# A nanobody against a peptidase M15A domain

A valine in one strand of the target lay at the center of this site, its backbone hydrogen-bonded to the nanobody's CDR3 loop. The target was a peptidase M15A C-terminal domain-containing protein from a hydrothermal vent metagenome. All structures and binding outcomes here were computed, and none was measured.

Target sequence: MSLIFFKMDEFVCGCGCGRNEIDPGFVAILDKIRTTYYDRPLVVTSGYRCPEWDKKVGGKGNHPTGSAVDMLVSKGTNMYDFTQACFAMGIPRVIVYRDKPHIHIDTVADKPKGVFVL

Starting nanobody: EVQLVESGGGLVQPGGSLRLSCAASGRTISTLNMAWFRQAPGQEREFVAGIVVSEDTTLYADSVRGRFTNSRDNSKNTLYLQMNSLRAEDTAVYYCAAVDADRSINGFAPSSYDYWGQGTLVTVSS

Predicted complex (target, then binder):
């Protein structure tokens, strides 16, 4: 198994603790989205978060599972195409933020499918 | 090959301003994601601000948001960092970094950037 566009160390916790428990299977999905469906550069703004950091930044436990990522995707056409690519790969959850430049996607178990606006 | 040369660092009093420049050669900056990082003595390199070409967006660290402005001049192939309301904690060596804009990267991680300048020292001291 080899990644074409992403490196595993790009998902390290943003707090500086050095932890990175991102799920390799999730990263493989992201790489496939990039290579096959979206075919445009993707910029990670948050990958794995340790539980302490996730709590501190107001997270709800998604990023500590290693199955969630925030990506920089502009609203409009890029976001339409990105979400279409995510659905093609079976991503069940997408969160769009009115006032932030990133989009959240995850495959966290036991959460409802949908596109949510916050 | 891409080369980056920073300039504009110096000694400034708290509350003051500086403008840093990063002159790029070897590639046009329209093909590069570019960022400023900084490193204080005894600390890891810290993301400051970055321009993402594919999204036409600037990312800022929370610690500098509202005080620093990232911009570029394609005709001069140069990235700028306007630093206002400087504080003692802004004291650091500031580095310009770049990576091909067609890469998928972590925009905040130093390991995502392939090209680095040698740095310019900013000292904020009374």
């Amino acid at each position: 198994m080899s990644l074409i566009f992403f490196k595993m160390d790009e998902f390290v916790c943003g707090c500086g603790c050095g932890r990175n428990e991102i799920d390799p299977g999730f990263v493989a999905i992201l790489d496939k989205i990039r290579t096959t469906y979206y075919d445009r550069p993707l910029v990670v703004t948050s990958g794995y978060r340790c539980p302490e950091w996730d709590k501190k930044v107001g997270g709800k436990g998604n990023h500590p599972t290693g199955s969630a990522v925030d990506m920089l995707v502009s609203k409009g056409t890029n976001m339409y195409d990105f979400t279409q690519a995510c659905f093609a790969m079976g991503i069940p959850r997408v969160i769009v933020y009115r006032d932030k430049p990133h989009i959240h996607i995850d495959t966290v178990a036991d959460k409802p499918k949908g596109v949510f606006v916050l | 090959e891409v080369q980056l040369v920073e300039s504009g660092g110096g000694l400034v009093q708290p509350g003051g301003s500086l403008r840093l420049s990063c002159a790029a050669s070897g590639r046009t900056i329209s093909t590069l994601n570019m960022a400023w990082f900084r490193q204080a003595p005894g600390q890891e390199r810290e993301f400051v601000a970055g321009i993402v070409v594919s999204e036409d967006t600037t990312l800022y660290a929370d610690s500098v948001r509202g005080r620093f402005t990232n911009s570029r001049d394609n005709s001069k192939n140069t990235l700028y960092l306007q630093m206002n309301s400087l504080r003692a904690e802004d004291t650091a060596v500031y580095y310009c970094a770049a990576v091909d804009a067609d890469r998928s990267i972590n925009g905040f991680a130093p390991s995502s950037y392939d090209y680095w300048g040698q740095g310019t020292l900013v000292t904020v001291s009374s």

Numbering runs sequentially along each chain rather than by an antibody scheme. Every swap was made in the binder, and each mutant was compared with the baseline, the best design up to that point.

## CDR3 near the target's N-terminus

With S104L, binding was predicted to be far poorer. The binder's S104 had nestled against target F5, F6 and L42, hydrogen-bonding to R34 and the L42 backbone. Leucine is larger and has no hydroxyl, which may explain why the mutant could not be placed reliably.

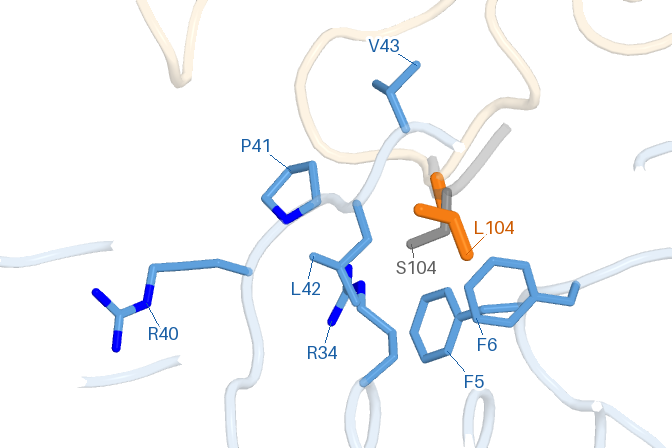
S104L beside target F5, F6, R34 and L42, with the old side chain in gray, the new one in orange and target residues in blue. Here and below, any dashes link polar atoms that lie close in one sampled model; the text follows the consensus of the predictions, so the two can differ.

Modelled engagement of the target by the R103I mutant waned sharply. The arginine had formed a salt bridge with target E10, despite lying near the similarly charged K7. Isoleucine could not keep that bridge, and no clear binding mode emerged.

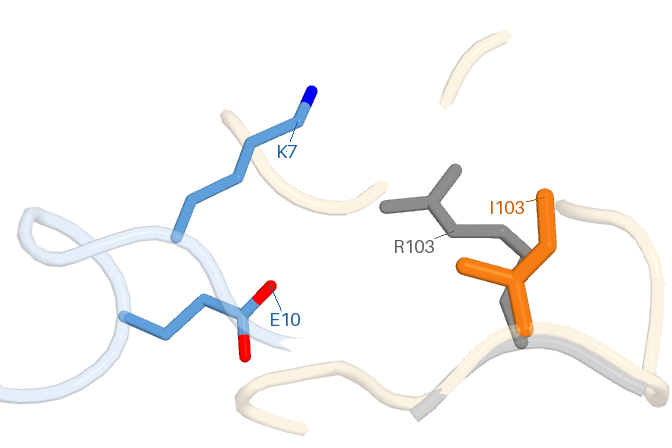
R103I with target K7 and E10.

It seemed that S104F/S112K left predicted affinity much lower. One swap put a ring in the snug space at 104, and the other removed a serine that hydrogen-bonded to target E10. With the pose uncertain, their effects could not be separated.

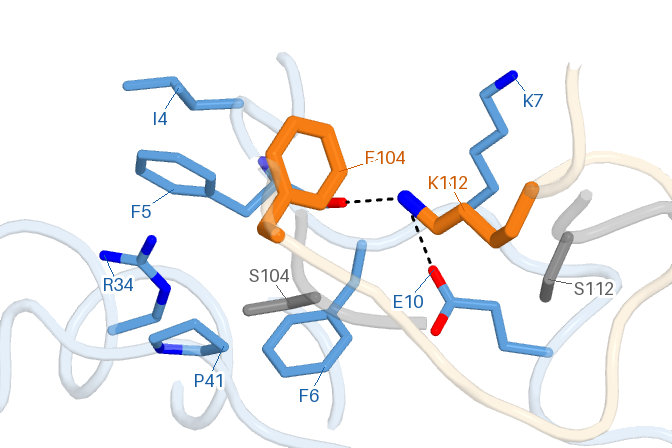
S104F/S112K with target F5, F6, E10 and R34.

Next came R103D, and the predicted call was reduced binding. Aspartate might have suited target K7, but it also faced the acidic E10. The pose was unresolved, and charge alone did not explain why neutral isoleucine had cost more.

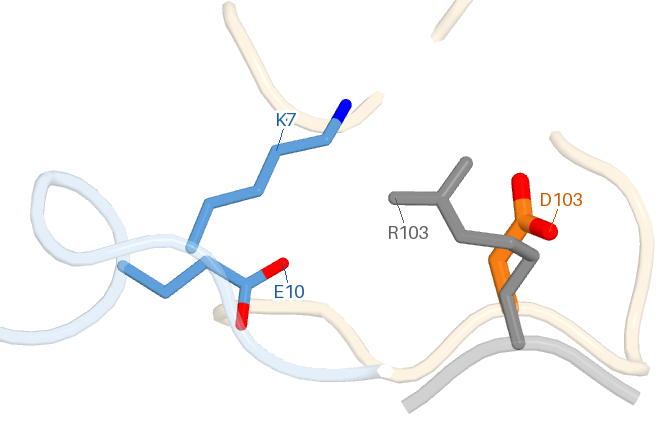
R103D with target K7 and E10.

Once the binder acquired R103Y/S104T, the modelled complex was far less stable. Tyrosine gave up the charge that paired with target E10, while threonine kept a hydroxyl and added a methyl group. Without a dependable structure, neither swap could be judged alone.

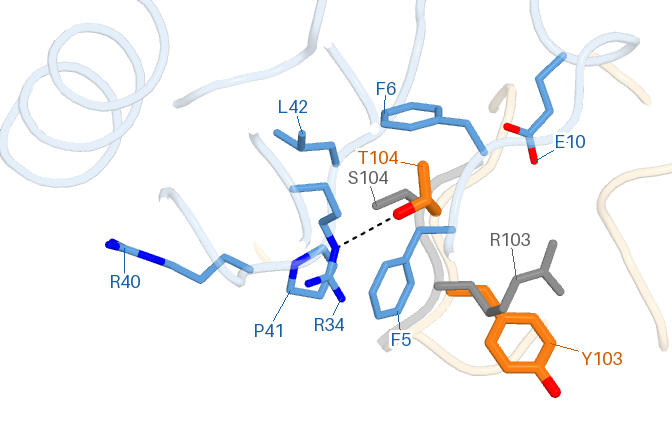
R103Y/S104T with target F5, F6, E10, R34 and L42.

## CDR2 and the flanks of CDR3

When S54Y/S112G was made, predicted binding was poorer. In CDR2, the small S54 had rested against target P41, and in CDR3, glycine removed the hydroxyl that reached target E10. Crowding or the lost hydrogen bond could have been responsible, but the placement was too doubtful to tell.

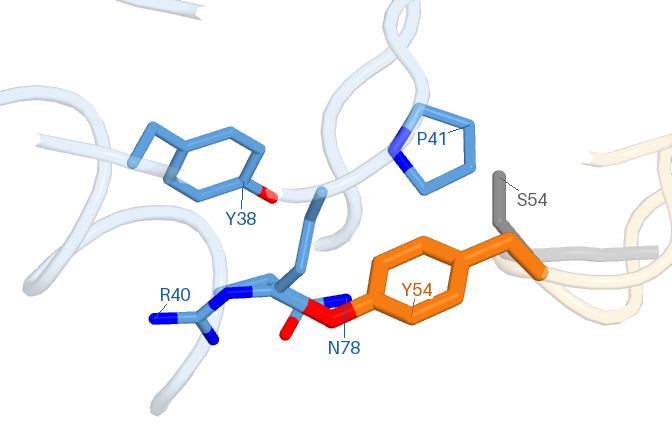
S54Y with target Y38, R40, P41 and N78.

Computed engagement by the L59F/A101K mutant weakened. In CDR2, L59 had lain against target T45 and L72, while A101 in CDR3 only grazed P41. Both replacements added bulk, and no trustworthy pose showed which mattered.

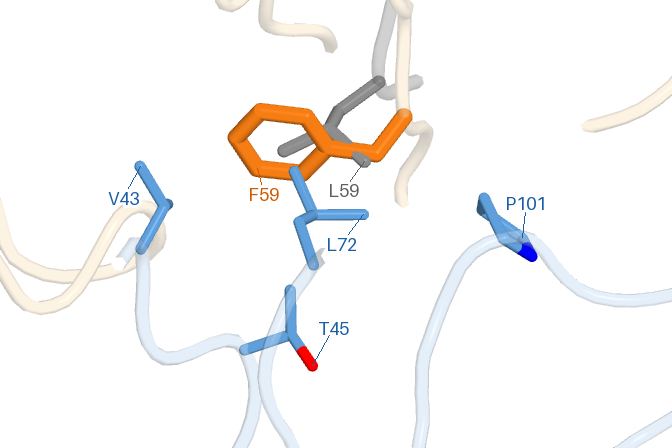
L59F with target V43, T45, L72 and P101.

V52S/N106S appeared to leave predicted affinity far lower. The binder's V52 had covered the hydrophobic target residues V43 and L72, and N106 had touched E10 and V44 while hydrogen-bonding to the E10 backbone. The pose became uncertain, perhaps because serine was too polar for the first job, too short for the second, or both.

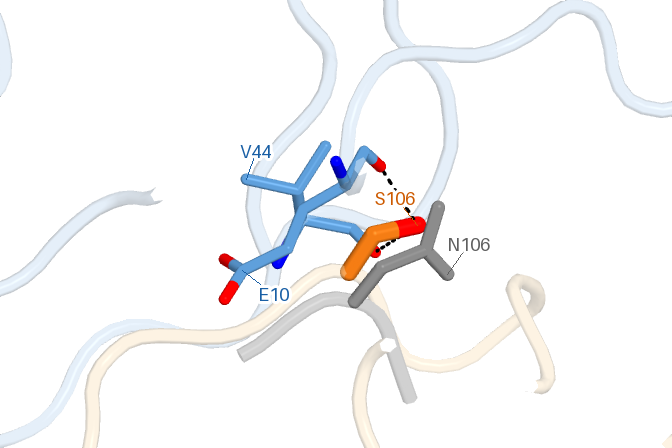
N106S with target E10 and V44.

For S112L, the prediction was reduced binding. Leucine could not replace the serine's hydrogen bond to target E10, and the mutant found no convincing pose. This single swap suggested that the hydroxyl was useful, as it had been absent from both earlier mutants at 112.

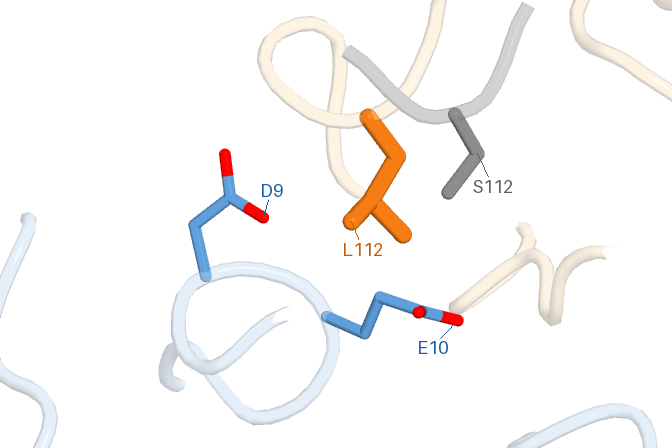
S112L with target D9 and E10.

With D102E in the binder, the modelled complex was about as stable as before. Aspartate had only brushed target R34 and P41, whereas the longer glutamate formed a salt bridge with R34 and hydrogen-bonded to it through its own backbone. The cost of shedding water from the charges may have offset these contacts, and the swap was not kept.

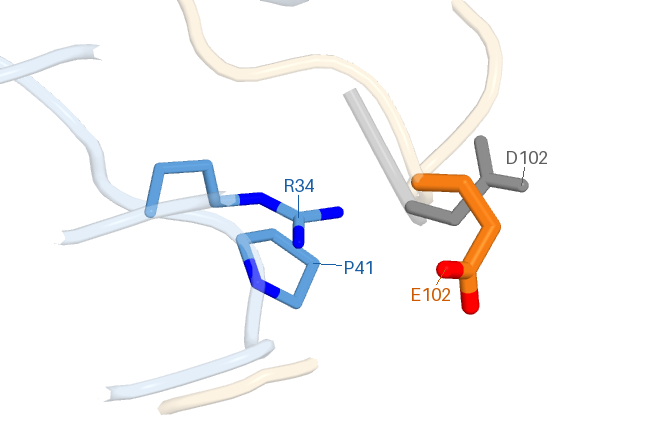
D102E with target R34 and P41.

After V52I, predicted binding was comparable. Isoleucine covered target V43 and L72 just as valine had, so its extra carbon reached no new partner. The starting design remained the baseline.

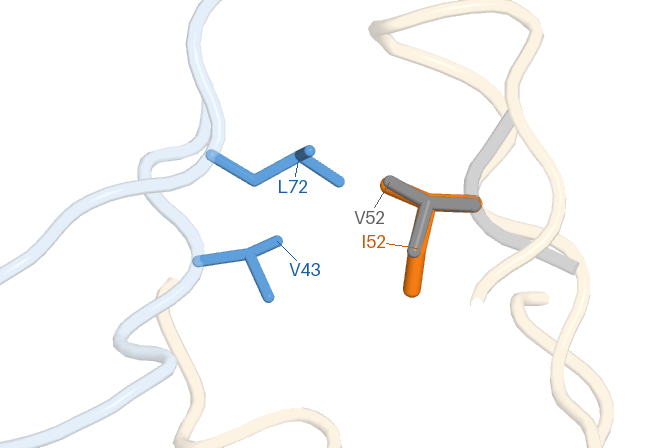
V52I with target V43 and L72.

Predicted engagement by the S54R mutant waned. A long cation replaced the serine beside target P41, close to the positive R40, and no firm pose resulted. Bulk was a plausible cause, since it also fitted the earlier tyrosine mutant.

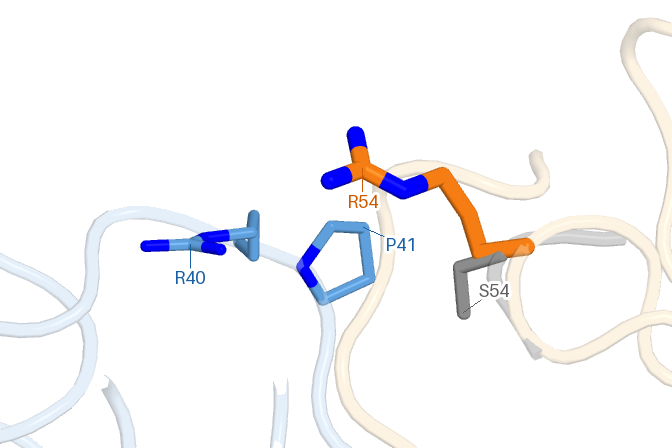
S54R with target R40 and P41.

## CDR3 along the target's strand

G107I/A109L appeared to leave predicted affinity higher. Isoleucine kept the glycine's backbone hydrogen bond with target V44 and added side-chain contact with V43. Leucine reached target E10 and V12, where alanine had made no steady contact, and the binder's L59 gained contact with target P101. Burying more nonpolar surface probably helped, though neither swap was tested alone. The pair entered the baseline.

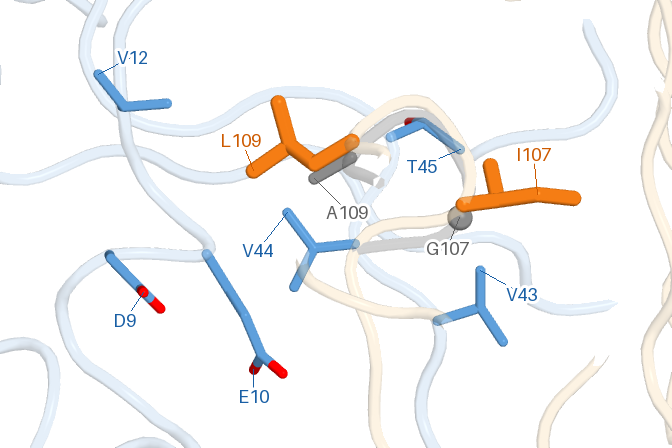
G107I/A109L with target E10, V12, V43 and V44.

L109K followed, and the predicted call was weaker binding. Lysine still touched target V12 but traded E10 for D9, forming a salt bridge and a hydrogen bond to its backbone. Those polar contacts were apparently worth less than leucine's nonpolar fit, so L109 stayed.

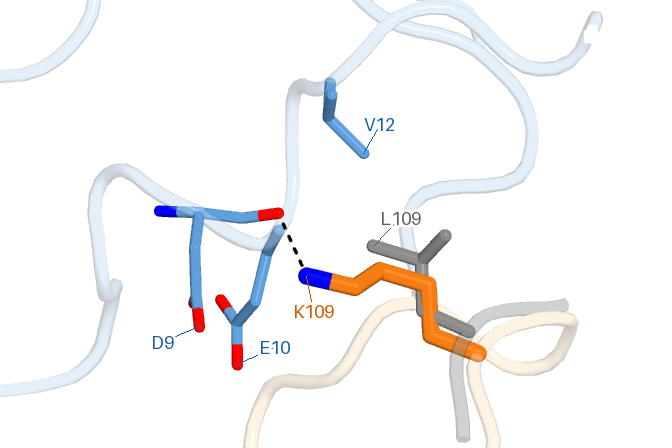
L109K with target D9, E10 and V12.

When the binder took on I107L/F108S, the computed complex was less stable. Leucine only skimmed target V43 and V44, losing the backbone hydrogen bond, and serine lost the ring's contact with T45. Beta-branched residues such as isoleucine favor extended backbones, which may have mattered, but either swap could have caused the decline.

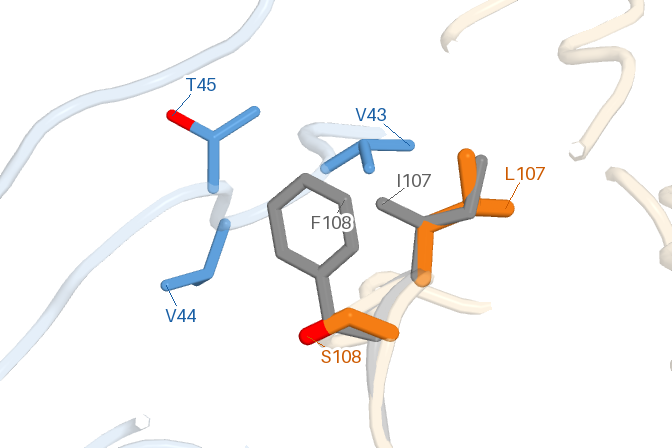
I107L/F108S with target V43, V44 and T45.

With I105F, binding was expected to be better. Phenylalanine kept the backbone hydrogen bonds with target L42 and V44 and the contact with V43, while the backbone of the binder's E55 gained a hydrogen bond to target S74. The ring may have covered V43 more fully, although its unchanged partners left the gain largely unexplained. F105 joined the baseline.

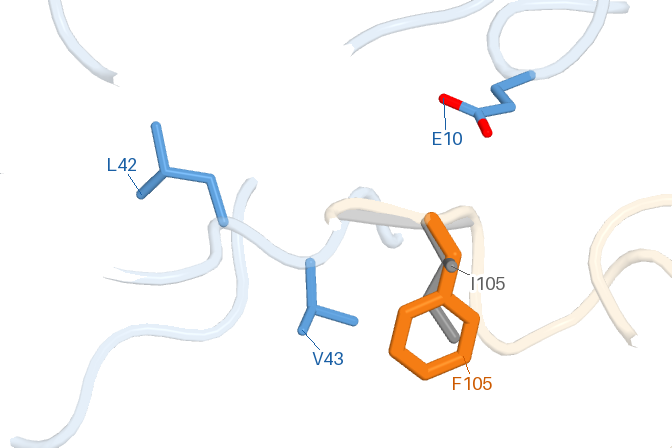
I105F with target E10, L42 and V43.

Modelled engagement by the S104M/F105D mutant fell steeply. Methionine removed the hydrogen bond that the serine made to the target's L42 backbone, and aspartate put a charge where the ring had met V43. Either could have accounted for the lack of a credible pose.

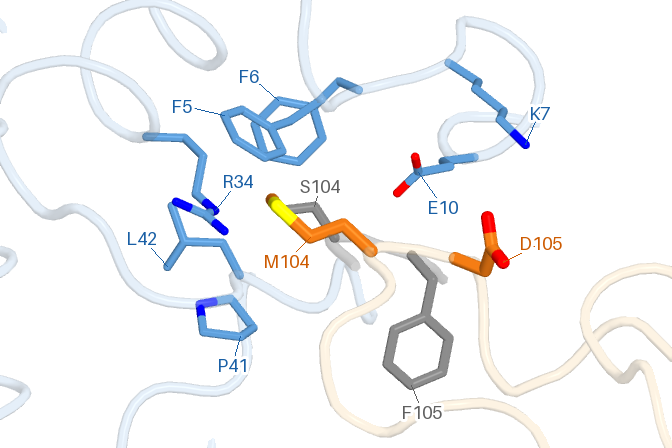
S104M/F105D with target F5, F6, R34 and L42.

It seemed that S104T/F108Q left predicted affinity higher. Threonine kept the contacts with target F5, F6 and L42 and restored a hydrogen bond to R34 that the baseline serine had lost. Glutamine exchanged the ring's contact with target T45 for a hydrogen bond to its backbone. The binder's L59 and I107 gained contact with T45, while its S54, L59 and D102 lost contacts with target P41, L72 and R34, respectively.

The pair was kept, with the credit undivided. Threonine's fit here suggested that R103Y had been the trouble in R103Y/S104T, although the surrounding loop had since changed.

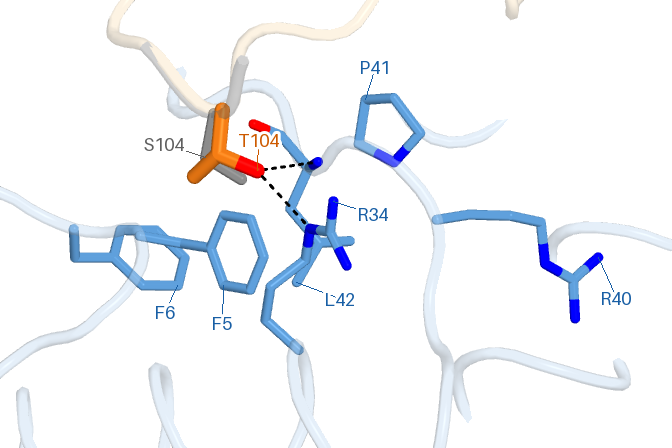
S104T with target F5, F6, R34 and L42.

## What the target wants from a binder

The best design carried S104T/I105F/G107I/F108Q/A109L. It was predicted to bind far better than the start, with a confidently modelled interface.

Final nanobody: EVQLVESGGGLVQPGGSLRLSCAASGRTISTLNMAWFRQAPGQEREFVAGIVVSEDTTLYADSVRGRFTNSRDNSKNTLYLQMNSLRAEDTAVYYCAAVDADRTFNIQLPSSYDYWGQGTLVTVSS

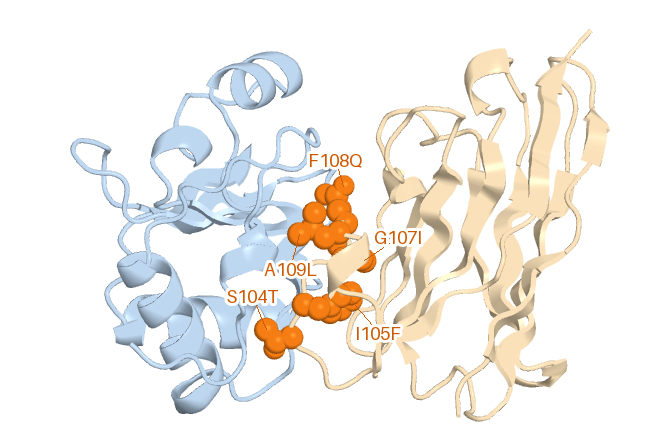
The final complex, with the target in pale blue, the binder in pale orange and side chains that differ from the start as orange spheres.

The predictions favored a CDR3 whose backbone paired with target L42 and V44 through positions 105 and 107, with phenylalanine and isoleucine there covering V43. They favored a small hydroxyl residue at 104 and leucine at 109, against target E10 and V12. Glutamine suited 108, at least alongside T104.

Around target E10, the best design retained the binder's N106, S112 and R103. Every mutant that replaced that arginine had lower predicted binding, although its salt bridge was absent from the final model. In CDR2, valine or isoleucine suited position 52, and serine was preferred at 54. The binder's L59 lay against target T45, while the untested E55 and T57 met L72, with E55 also hydrogen-bonding to S74 and N78.

The predictions argued against bulk at 54 and 104, losing the hydroxyl at 112 and, less certainly, an acid at 105. New salt bridges from 102 and 109 brought no predicted gain, so the better guide was to preserve the backbone pairing and cover the nonpolar surface beside it.